The target was a MarR family winged helix-turn-helix transcriptional regulator from an unclassified Rhizobium.

Target sequence: MSQSLYDQMNLLTRKVRKVFDHHARARGITLARGRLLRLLGAASEGLPQNVIAQEIEVEGPTLVRMLDGLEAQGYLFRESDPGDRRVKLVRLTEEGRRQSAEVEALAQAFRARLQEGLAPEDVAAFERVIVMMSKNVEALA

Starting nanobody, numbered sequentially along the chain: QVQLVESGGGLVQAGGSLRLSCAASGSALFQSYTGWYRQAPGKQRELVAAITRTGNLHYADSVKGRFTLSRDNAKNTVYLQMNSLKPEDTAVYYCNVFSYDEYWGQGTQVTVSS

In silico complex, binder last:
């Protein structure tokens, strides 16, 4: 098996997603729903559905089903954009914001466990590597 | 602490061009959602253009083909090139950035005279 930095990062990411999804499901939340709630909680303005789909990397029909389910639970609503009636903006309700905060707390607790035993200098260095590699990827696009 | 500095607004005749800039200090924009919003008098703030955290571009239908959003990672700056400006583009334009925390610029006035 390749030991390249890229292959190792890819494997780590897959492992992290698998473990986080397992813990989230114990609280009745899938990884996809968690990502959606965290995204909407981070934004003060409503977001168009196509922007949301791109941000959480799901197909449009899948997103529609997720939005329908969460709306039925009272966590979000859709409204027409004042400047373009064809655009539907998605916003969290008050209960949806509370759910988003709970998911965010779960994610923060999980991140803290992932970082146990790491020196601050190593975390900072890793962040610099991520930044540079991200810039390199954007330059290749 | 992140600060957003907007520039490039002003008065321009219809058909003219302006280039708005949003420069960030303290945090890298390339890992954040960056959106340009505008608010005309008496109207709600609306999304004009955005680059998603995954790097995809979005434009409101009213500006497609006329506005171009770009990012200069070396300068940690996002640009909104506005061409073929119309009086209906008159508004205060705001830069919005988020990843974990959300930040807004102070706004820059764009006025398009007929």
């Amino acid at each position: 098996m390749s030991q390249s930095l890229y292959d190792q990062m890819n494997l780590l990411t897959r492992k992290v997603r698998k473990v986080f999804d397992h813990h989230a499901r114990a609280r009745g939340i899938t990884l996809a729903r968690g990502r959606l709630l965290r995204l909407l909680g981070a934004a003060s303005e409503g977001l168009p559905q196509n922007v949301i789909a791109q941000e959480i990397e799901v197909e449009g029909p899948t997103l529609v089903r997720m939005l329908d389910g969460l709306e039925a639970q009272g966590y979000l609503f859709r409204e027409s954009d004042p400047g373009d009636r064809r655009v539907k903006l998605v916003r969290l309700t008050e209960e949806g914001r509370r759910q988003s905060a709970e998911v965010e707390a779960l994610a923060q607790a999980f991140r803290a466990r992932l970082q146990e035993g790491l020196a601050p200098e190593d975390v900072a260095a890793f962040e610099r590597v991520i930044v540079m590699m991200s810039k390199n990827v954007e330059a290749l696009a | 602490q992140v600060q957003l500095v907007e520039s490039g607004g002003g008065l321009v005749q219809a058909g003219g061009s302006l280039r708005l800039s949003c420069a960030a200090s303290g945090s890298a924009l390339f890992q954040s959602y960056t959106g340009w919003y505008r608010q005309a008098p008496g109207k709600q703030r609306e999304l004009v253009a955005a680059i998603t955290r995954t790097g995809n571009l979005h434009y409101a239908d009213s500006v497609k083909g006329r506005f171009t959003l770009s990012r200069d990672n070396a300068k940690n700056t996002v640009y909104l090139q506005m061409n073929s400006l119309k009086p209906e583009d008159t508004a205060v334009y705001y830069c919005n950035v988020f990843s974990y925390d959300e930040y807004w610029g102070q706004g820059t006035q764009v006025t398009v005279s007929s």

All structures and effects on binding described here were computed, and none was tested by experiment.

The first step was D101T, at a CDR3 aspartate with no lasting contact to the target. The variant ranked about the same, and the starting design remained the parent. Thr101 also made no steady contact, which probably explains why removing the charge mattered so little.

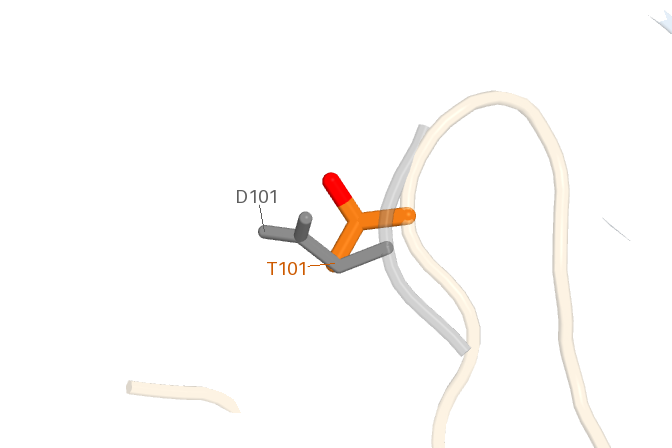
D101T has no target residue near enough to draw; close-ups show old side chains in gray, new ones in orange and target residues in blue. Each close-up shows one of several predicted models, with close polar atoms joined by dashes; the text counts only contacts that most of the models share.

Next came T52D+T54G in CDR2, where Thr52 rested against the target's Glu55 and Thr54 grazed its Gln54 and Glu57. This was a far poorer predicted binder, with no reliable placement on the target. An aspartate beside Glu55 could be repelled, and glycine could loosen the loop, but the two effects were not separated.

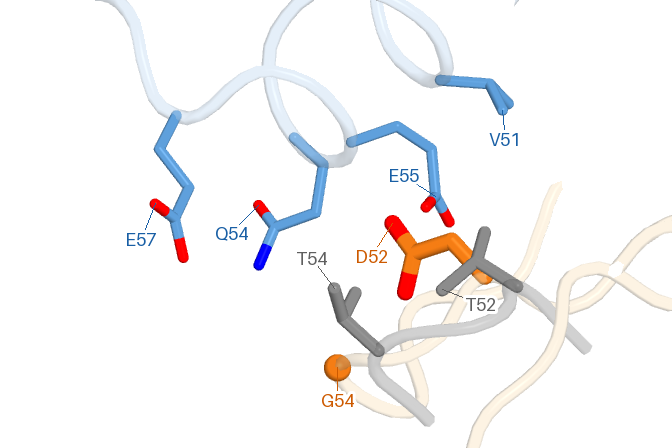
T52D+T54G is shown with target Val51, Gln54, Glu55 and Glu57.

F30Y+Y100R changed two aromatics. Phe30 in CDR1 lay against the target helix bearing Val131, Ser134 and Lys135, while Tyr100 in CDR3 touched target Glu104 and hydrogen-bonded to Gln108. The pair ranked far worse and gave no dependable complex. Either the added hydroxyl or the exchange of a ring for a flexible cation could have been responsible.

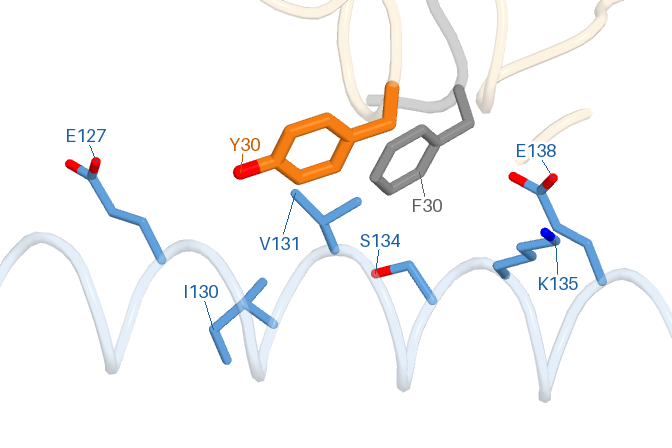
F30Y is shown with target Val131, Ser134, Lys135 and their neighbors.

F30L+R53K+H58R+E102D revisited Phe30 and altered three polar anchors. Arg53 formed a salt bridge with target Glu55, His58 touched Pro48 and Val51 and hydrogen-bonded to Asn50, and Glu102 hydrogen-bonded to Ser44. The design ranked worse, and its pose shifted. Lys53 and Asp102 kept the salt bridge and the Ser44 bonds, but Leu30 lost hold of the helix, and Arg58 traded Asn50 and Val51 for a salt bridge to target Asp81. That new charge pair apparently did not offset the lost contacts.

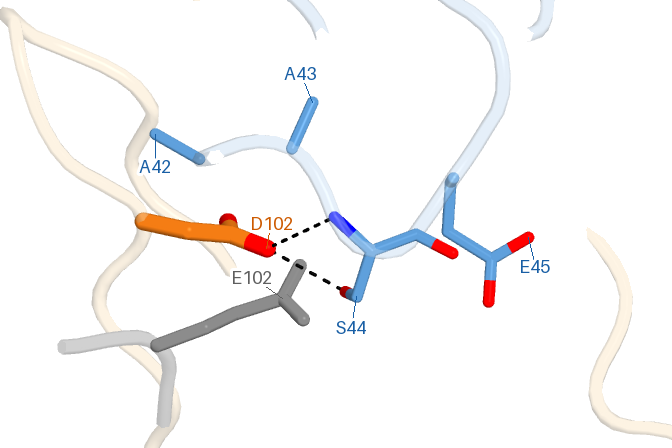
E102D is shown with target Ala42, Ala43, Ser44 and Glu45.

The following step, F30H+Q31I+Y33N+D101T, combined the earlier threonine edit with changes across CDR1. Beside Phe30, Gln31 brushed target Ile130, Val131 and Ser134, and Tyr33 leaned on target Leu47. Predicted binding was far poorer, and the binder could not be placed with confidence. Since D101T had been neutral alone, suspicion fell on the CDR1 edits, though on none in particular.

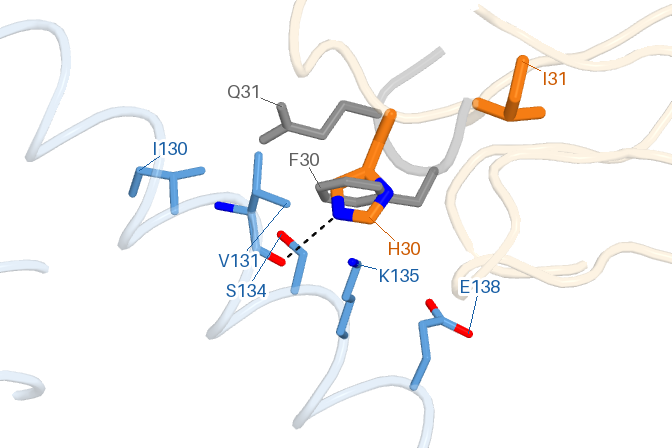
F30H+Q31I is shown with target Ile130, Val131, Ser134, Lys135 and Glu138.

T54S+Y100F removed a methyl from the lightly engaged Thr54 and the hydroxyl from Tyr100, which bonded to target Gln108. It ranked worse. Ser54 still skimmed target Gln54, but Phe100 left Glu104 and Gln108 and only just reached Arg111. The hydroxyl may have held the ring in place, although it was not tested alone.

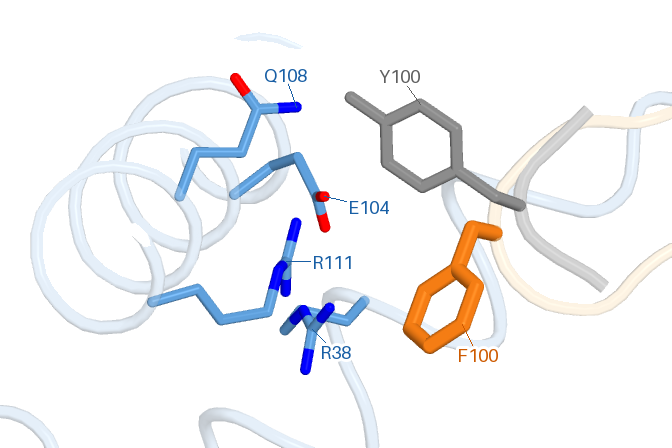
Y100F is shown with target Arg38, Glu104, Gln108 and Arg111.

F30L+T52Y+N56H+E102W involved all three loops: Phe30 on the Val131 helix, Thr52 and Asn56 against target Glu55 and Gln54, and Glu102 at Ser44. The result was a far poorer predicted binder without a credible pose. Crowding by the new rings and loss of the Glu102 carboxylate were both plausible causes.

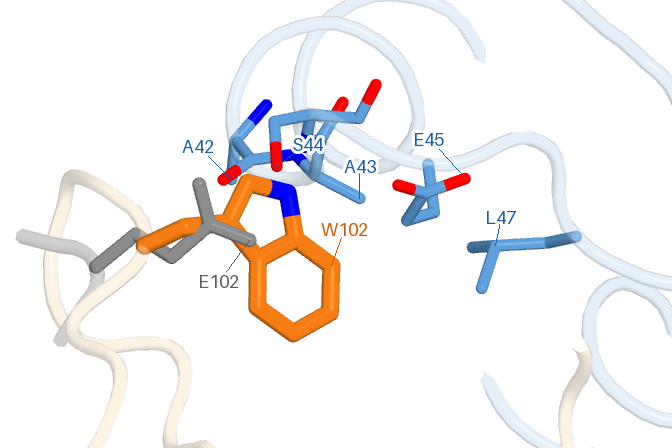
E102W, overlaid on the earlier design's pose, is shown with target Ala42, Ala43, Ser44, Glu45 and Leu47.

Q31L replaced the CDR1 glutamine at the edge of target Ile130, Val131 and Ser134. It ranked better and became the parent. Leu31 made only glancing contact with Val131 and Ser134, so the contacts did not explain the gain, though a nonpolar side chain may suit this partly hydrophobic surface.

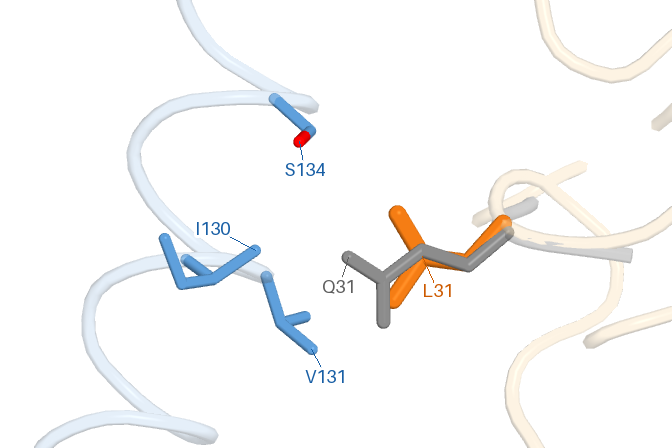
Q31L is shown with target Ile130, Val131 and Ser134.

In A28S+E102Y, Ala28 of CDR1 had no stable partner, whereas Glu102 touched target Ala43 and bonded to both the backbone and side chain of Ser44. The variant ranked far worse, with no trustworthy pose. Position 102 was the likelier cause, since tyrosine is bulkier and cannot reproduce a carboxylate's hydrogen bonds.

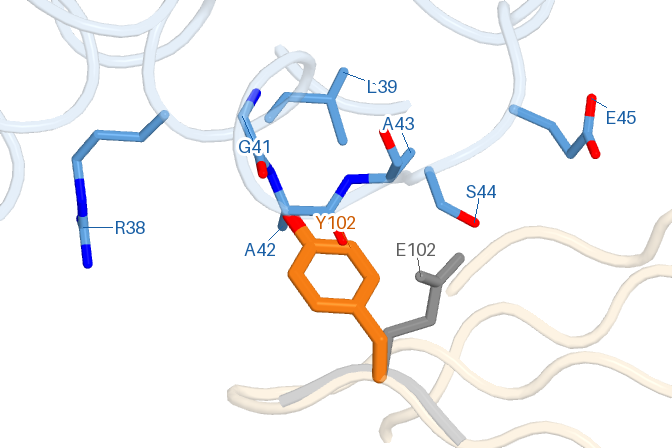
E102Y, overlaid on the earlier design's pose, is shown with target Ala42, Ala43, Ser44 and their neighbors.

A28D put a charge on that same unengaged alanine position. It made a poorer predicted binder. Asp28 came just within reach of target Val131, a nonpolar neighbor that would offer little compensation for any water the carboxylate lost.

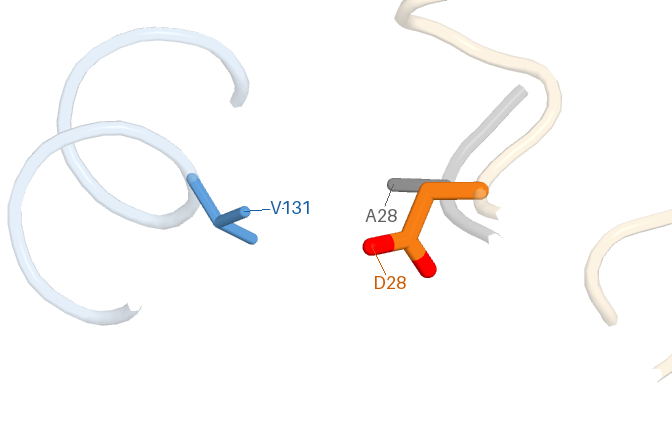
A28D is shown with target Val131.

H58N replaced the CDR2 histidine that bonded to target Asn50 and lay against Val51. This single edit ranked far worse and left the binding mode uncertain. Asparagine can also form hydrogen bonds, so the ring's reach and packing surface were probably what it lacked.

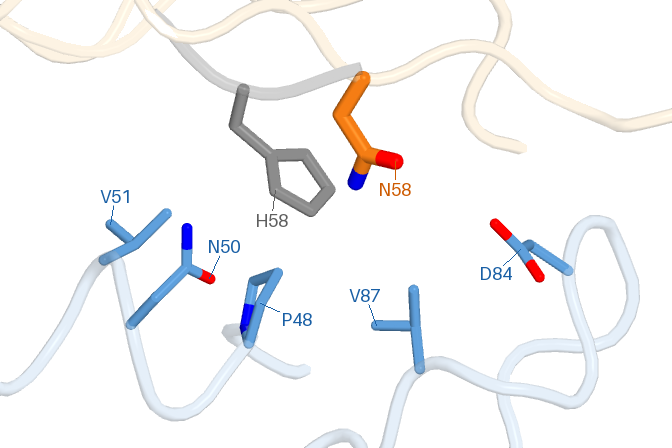
H58N is shown with target Pro48, Asn50, Val51, Asp84 and Val87.

T52K placed a positive charge where threonine had met target Glu55. The design was a far poorer predicted binder, and no convincing complex emerged. Despite the complementary charge, lysine may have been too long, or too costly to bury, in this position.

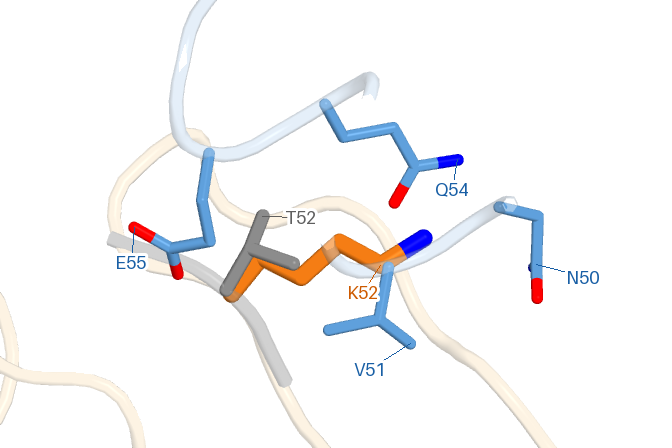
T52K, overlaid on the earlier design's pose, is shown with target Asn50, Val51, Gln54 and Glu55.

Y33N+T52I+S99G+D101T followed. In the parent, Tyr33 touched target Leu47 and Val51, Thr52 touched Glu55, and neither Ser99 nor Asp101 had a steady partner. The combination ranked better and was carried forward whole. Asn33 hydrogen-bonded to Glu55, Ile52 stayed against it, and Gly99 made a backbone-to-backbone hydrogen bond with target Ala42, which Thr101 also brushed.

The binder's Phe98 moved from target Leu39 to Leu47 and Val51, and Tyr100 picked up Leu39, while Arg53 lost its backbone bond to Glu55. Shrinking residue 33 may have made room for Phe98, and glycine may have let CDR3 settle closer. No edit could be credited alone, but Y33N was evidently tolerable in this company.

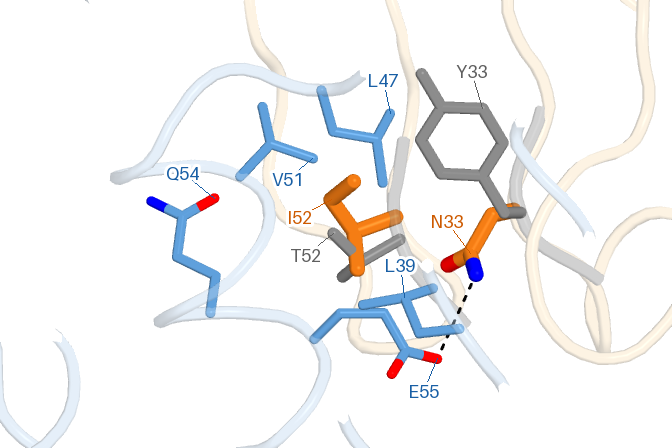
Y33N+T52I is shown with target Leu39, Leu47, Val51, Gln54 and Glu55.

L31Y+I52L+R53N+F98W acted on Leu31 near target Val131, Ile52 and Arg53 at Glu55, and Phe98 among Ala43, Leu47 and Val51. It ranked far worse, with no well-defined pose. Asparagine could not keep the salt bridge, and tryptophan may have overfilled the Phe98 site, but the cause remained unresolved.

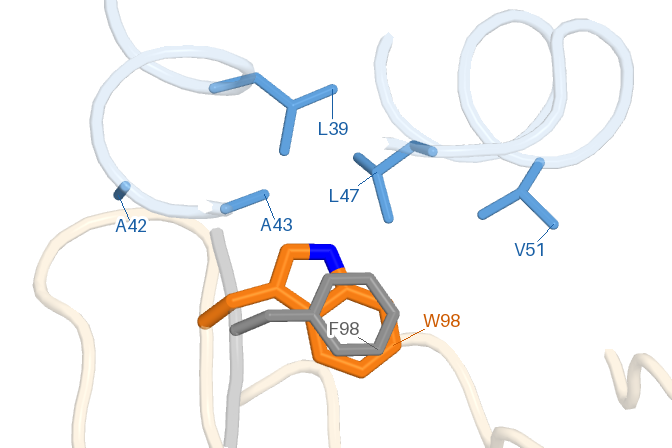
F98W is shown with target Leu39, Ala42, Ala43, Leu47 and Val51.

F30V shortened the side chain that spanned target Val131, Ser134, Lys135 and Glu138. This gave a better predicted binder and a new parent. Val30 kept all but Val131, which the binder's Ala28 took over, while Leu31 settled against target Ile130 and framework Asn73 against Lys135. A compact, beta-branched residue seemed to let CDR1 sit closer to the helix. Smaller size alone was a doubtful explanation, since leucine had lost contact here, albeit alongside other edits.

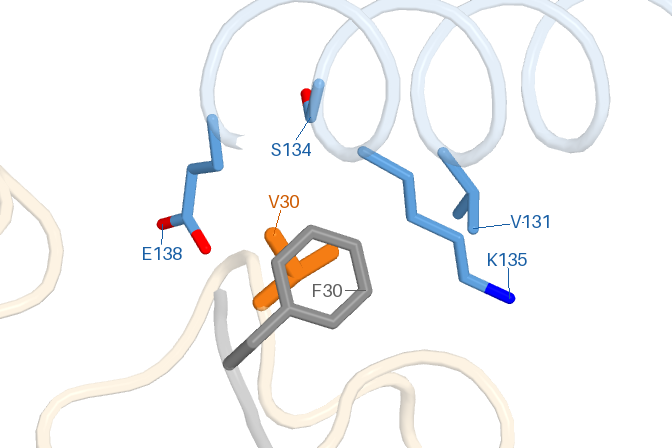
F30V is shown with target Val131, Ser134, Lys135 and Glu138.

F98L exchanged the CDR3 ring lying against target Ala43, Leu47 and Val51 for an aliphatic side chain. It ranked far worse, and the complex was no longer reliably modeled. Hydrophobicity alone appeared insufficient, and the broad, flat ring was probably needed to span the patch.

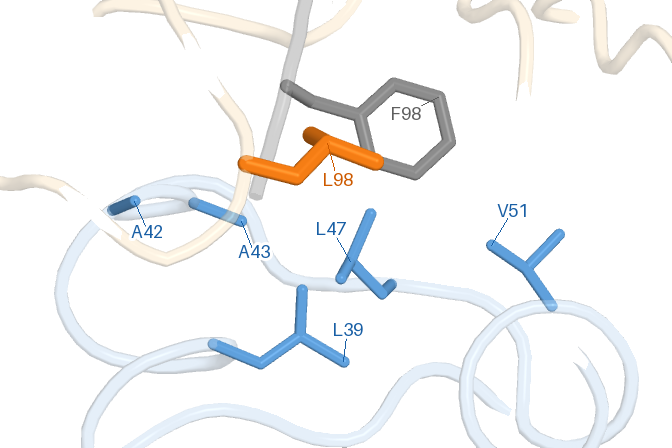
F98L is shown with target Leu39, Ala42, Ala43, Leu47 and Val51.

V30I+I52L adjusted Val30, against target Ser134, Lys135 and Glu138, and Ile52, against Glu55. The pair was a better predicted binder and replaced the parent. Ile30 retained the beta branch and the same partners, Leu52 extended to target Val51 and Gln54, and framework Gln44 gained contact with target Pro82. The wider packing of Leu52 was a plausible reason, though it was not isolated. Leucine there was therefore unlikely to explain the earlier loss with L31Y+I52L+R53N+F98W.

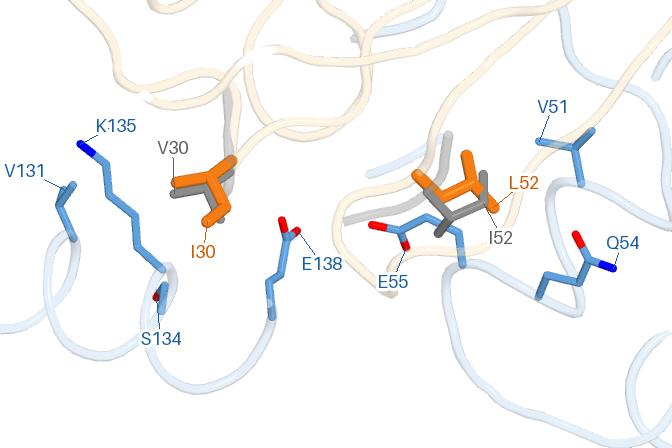
V30I+I52L is shown with target Val51, Gln54, Glu55, Ser134, Lys135 and Glu138.

H58Y enlarged the ring that bonded to target Asn50 and touched Val51. The ranking was essentially unchanged, and the parent was kept. Tyr58 lay against Pro48, Asn50 and Val51 without the hydrogen bond, and the binder's Gln44 lost target Pro82. Extra packing may have balanced these losses, consistent with a ring mattering more than the bond.

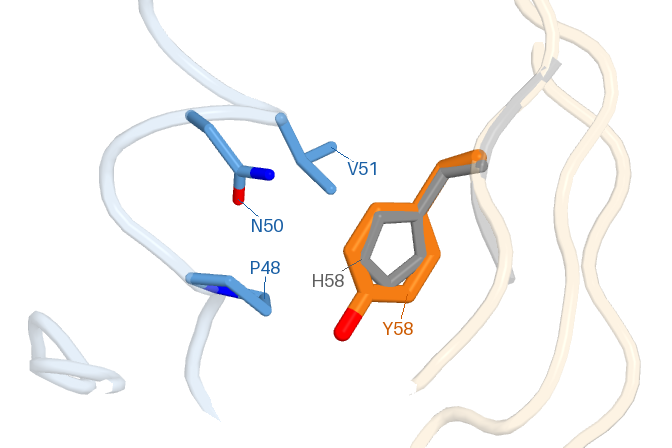
H58Y is shown with target Pro48, Asn50 and Val51.

The best design overall carried F30I+Q31L+Y33N+T52L+S99G+D101T. It ranked far better than the start and had a confidently predicted interface.

Final sequence: QVQLVESGGGLVQAGGSLRLSCAASGSALILSNTGWYRQAPGKQRELVAAILRTGNLHYADSVKGRFTLSRDNAKNTVYLQMNSLKPEDTAVYYCNVFGYTEYWGQGTQVTVSS

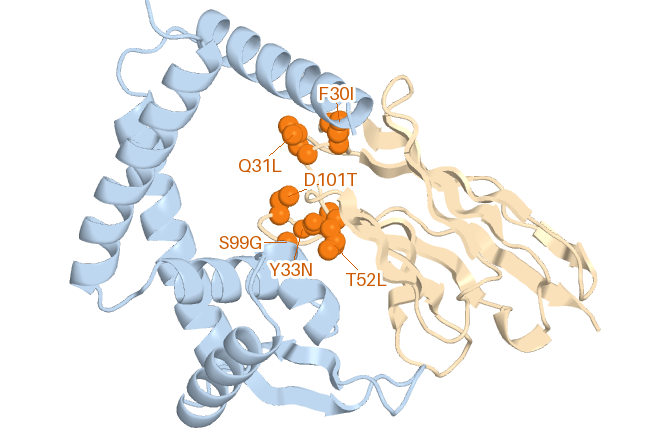
The final complex is shown with the target in pale blue, the binder in pale orange and side chains differing from the start as orange spheres.

Against this target, the predictions favored compact nonpolar residues in CDR1: valine or isoleucine at binder position 30 and leucine at 31, along the helix from target Ile130 to Glu138. Around target Glu55, the best design used Leu52 for packing, Arg53 for a salt bridge, and Asn33 and Tyr100 for hydrogen bonds, the tyrosine having moved from its starting partners. The predictions also favored phenylalanine at binder position 98, over target Ala43 and Leu47, and histidine or tyrosine at 58, beside Asn50 and Val51. Binder Gly99 and Glu102 held target Ala42 and Ser44. Unedited framework residues added salt bridges, from Asp61 to target Arg86 and from Arg71 to target Glu138.

The clearest edits to avoid were those that fared poorly alone: aspartate at binder position 28, lysine at 52, asparagine at 58 and leucine at 98. Aspartate or tyrosine at 52, aromatics at 102, and replacements of Arg53 or Tyr100 were also disfavored, but only in combinations, so that evidence was weaker.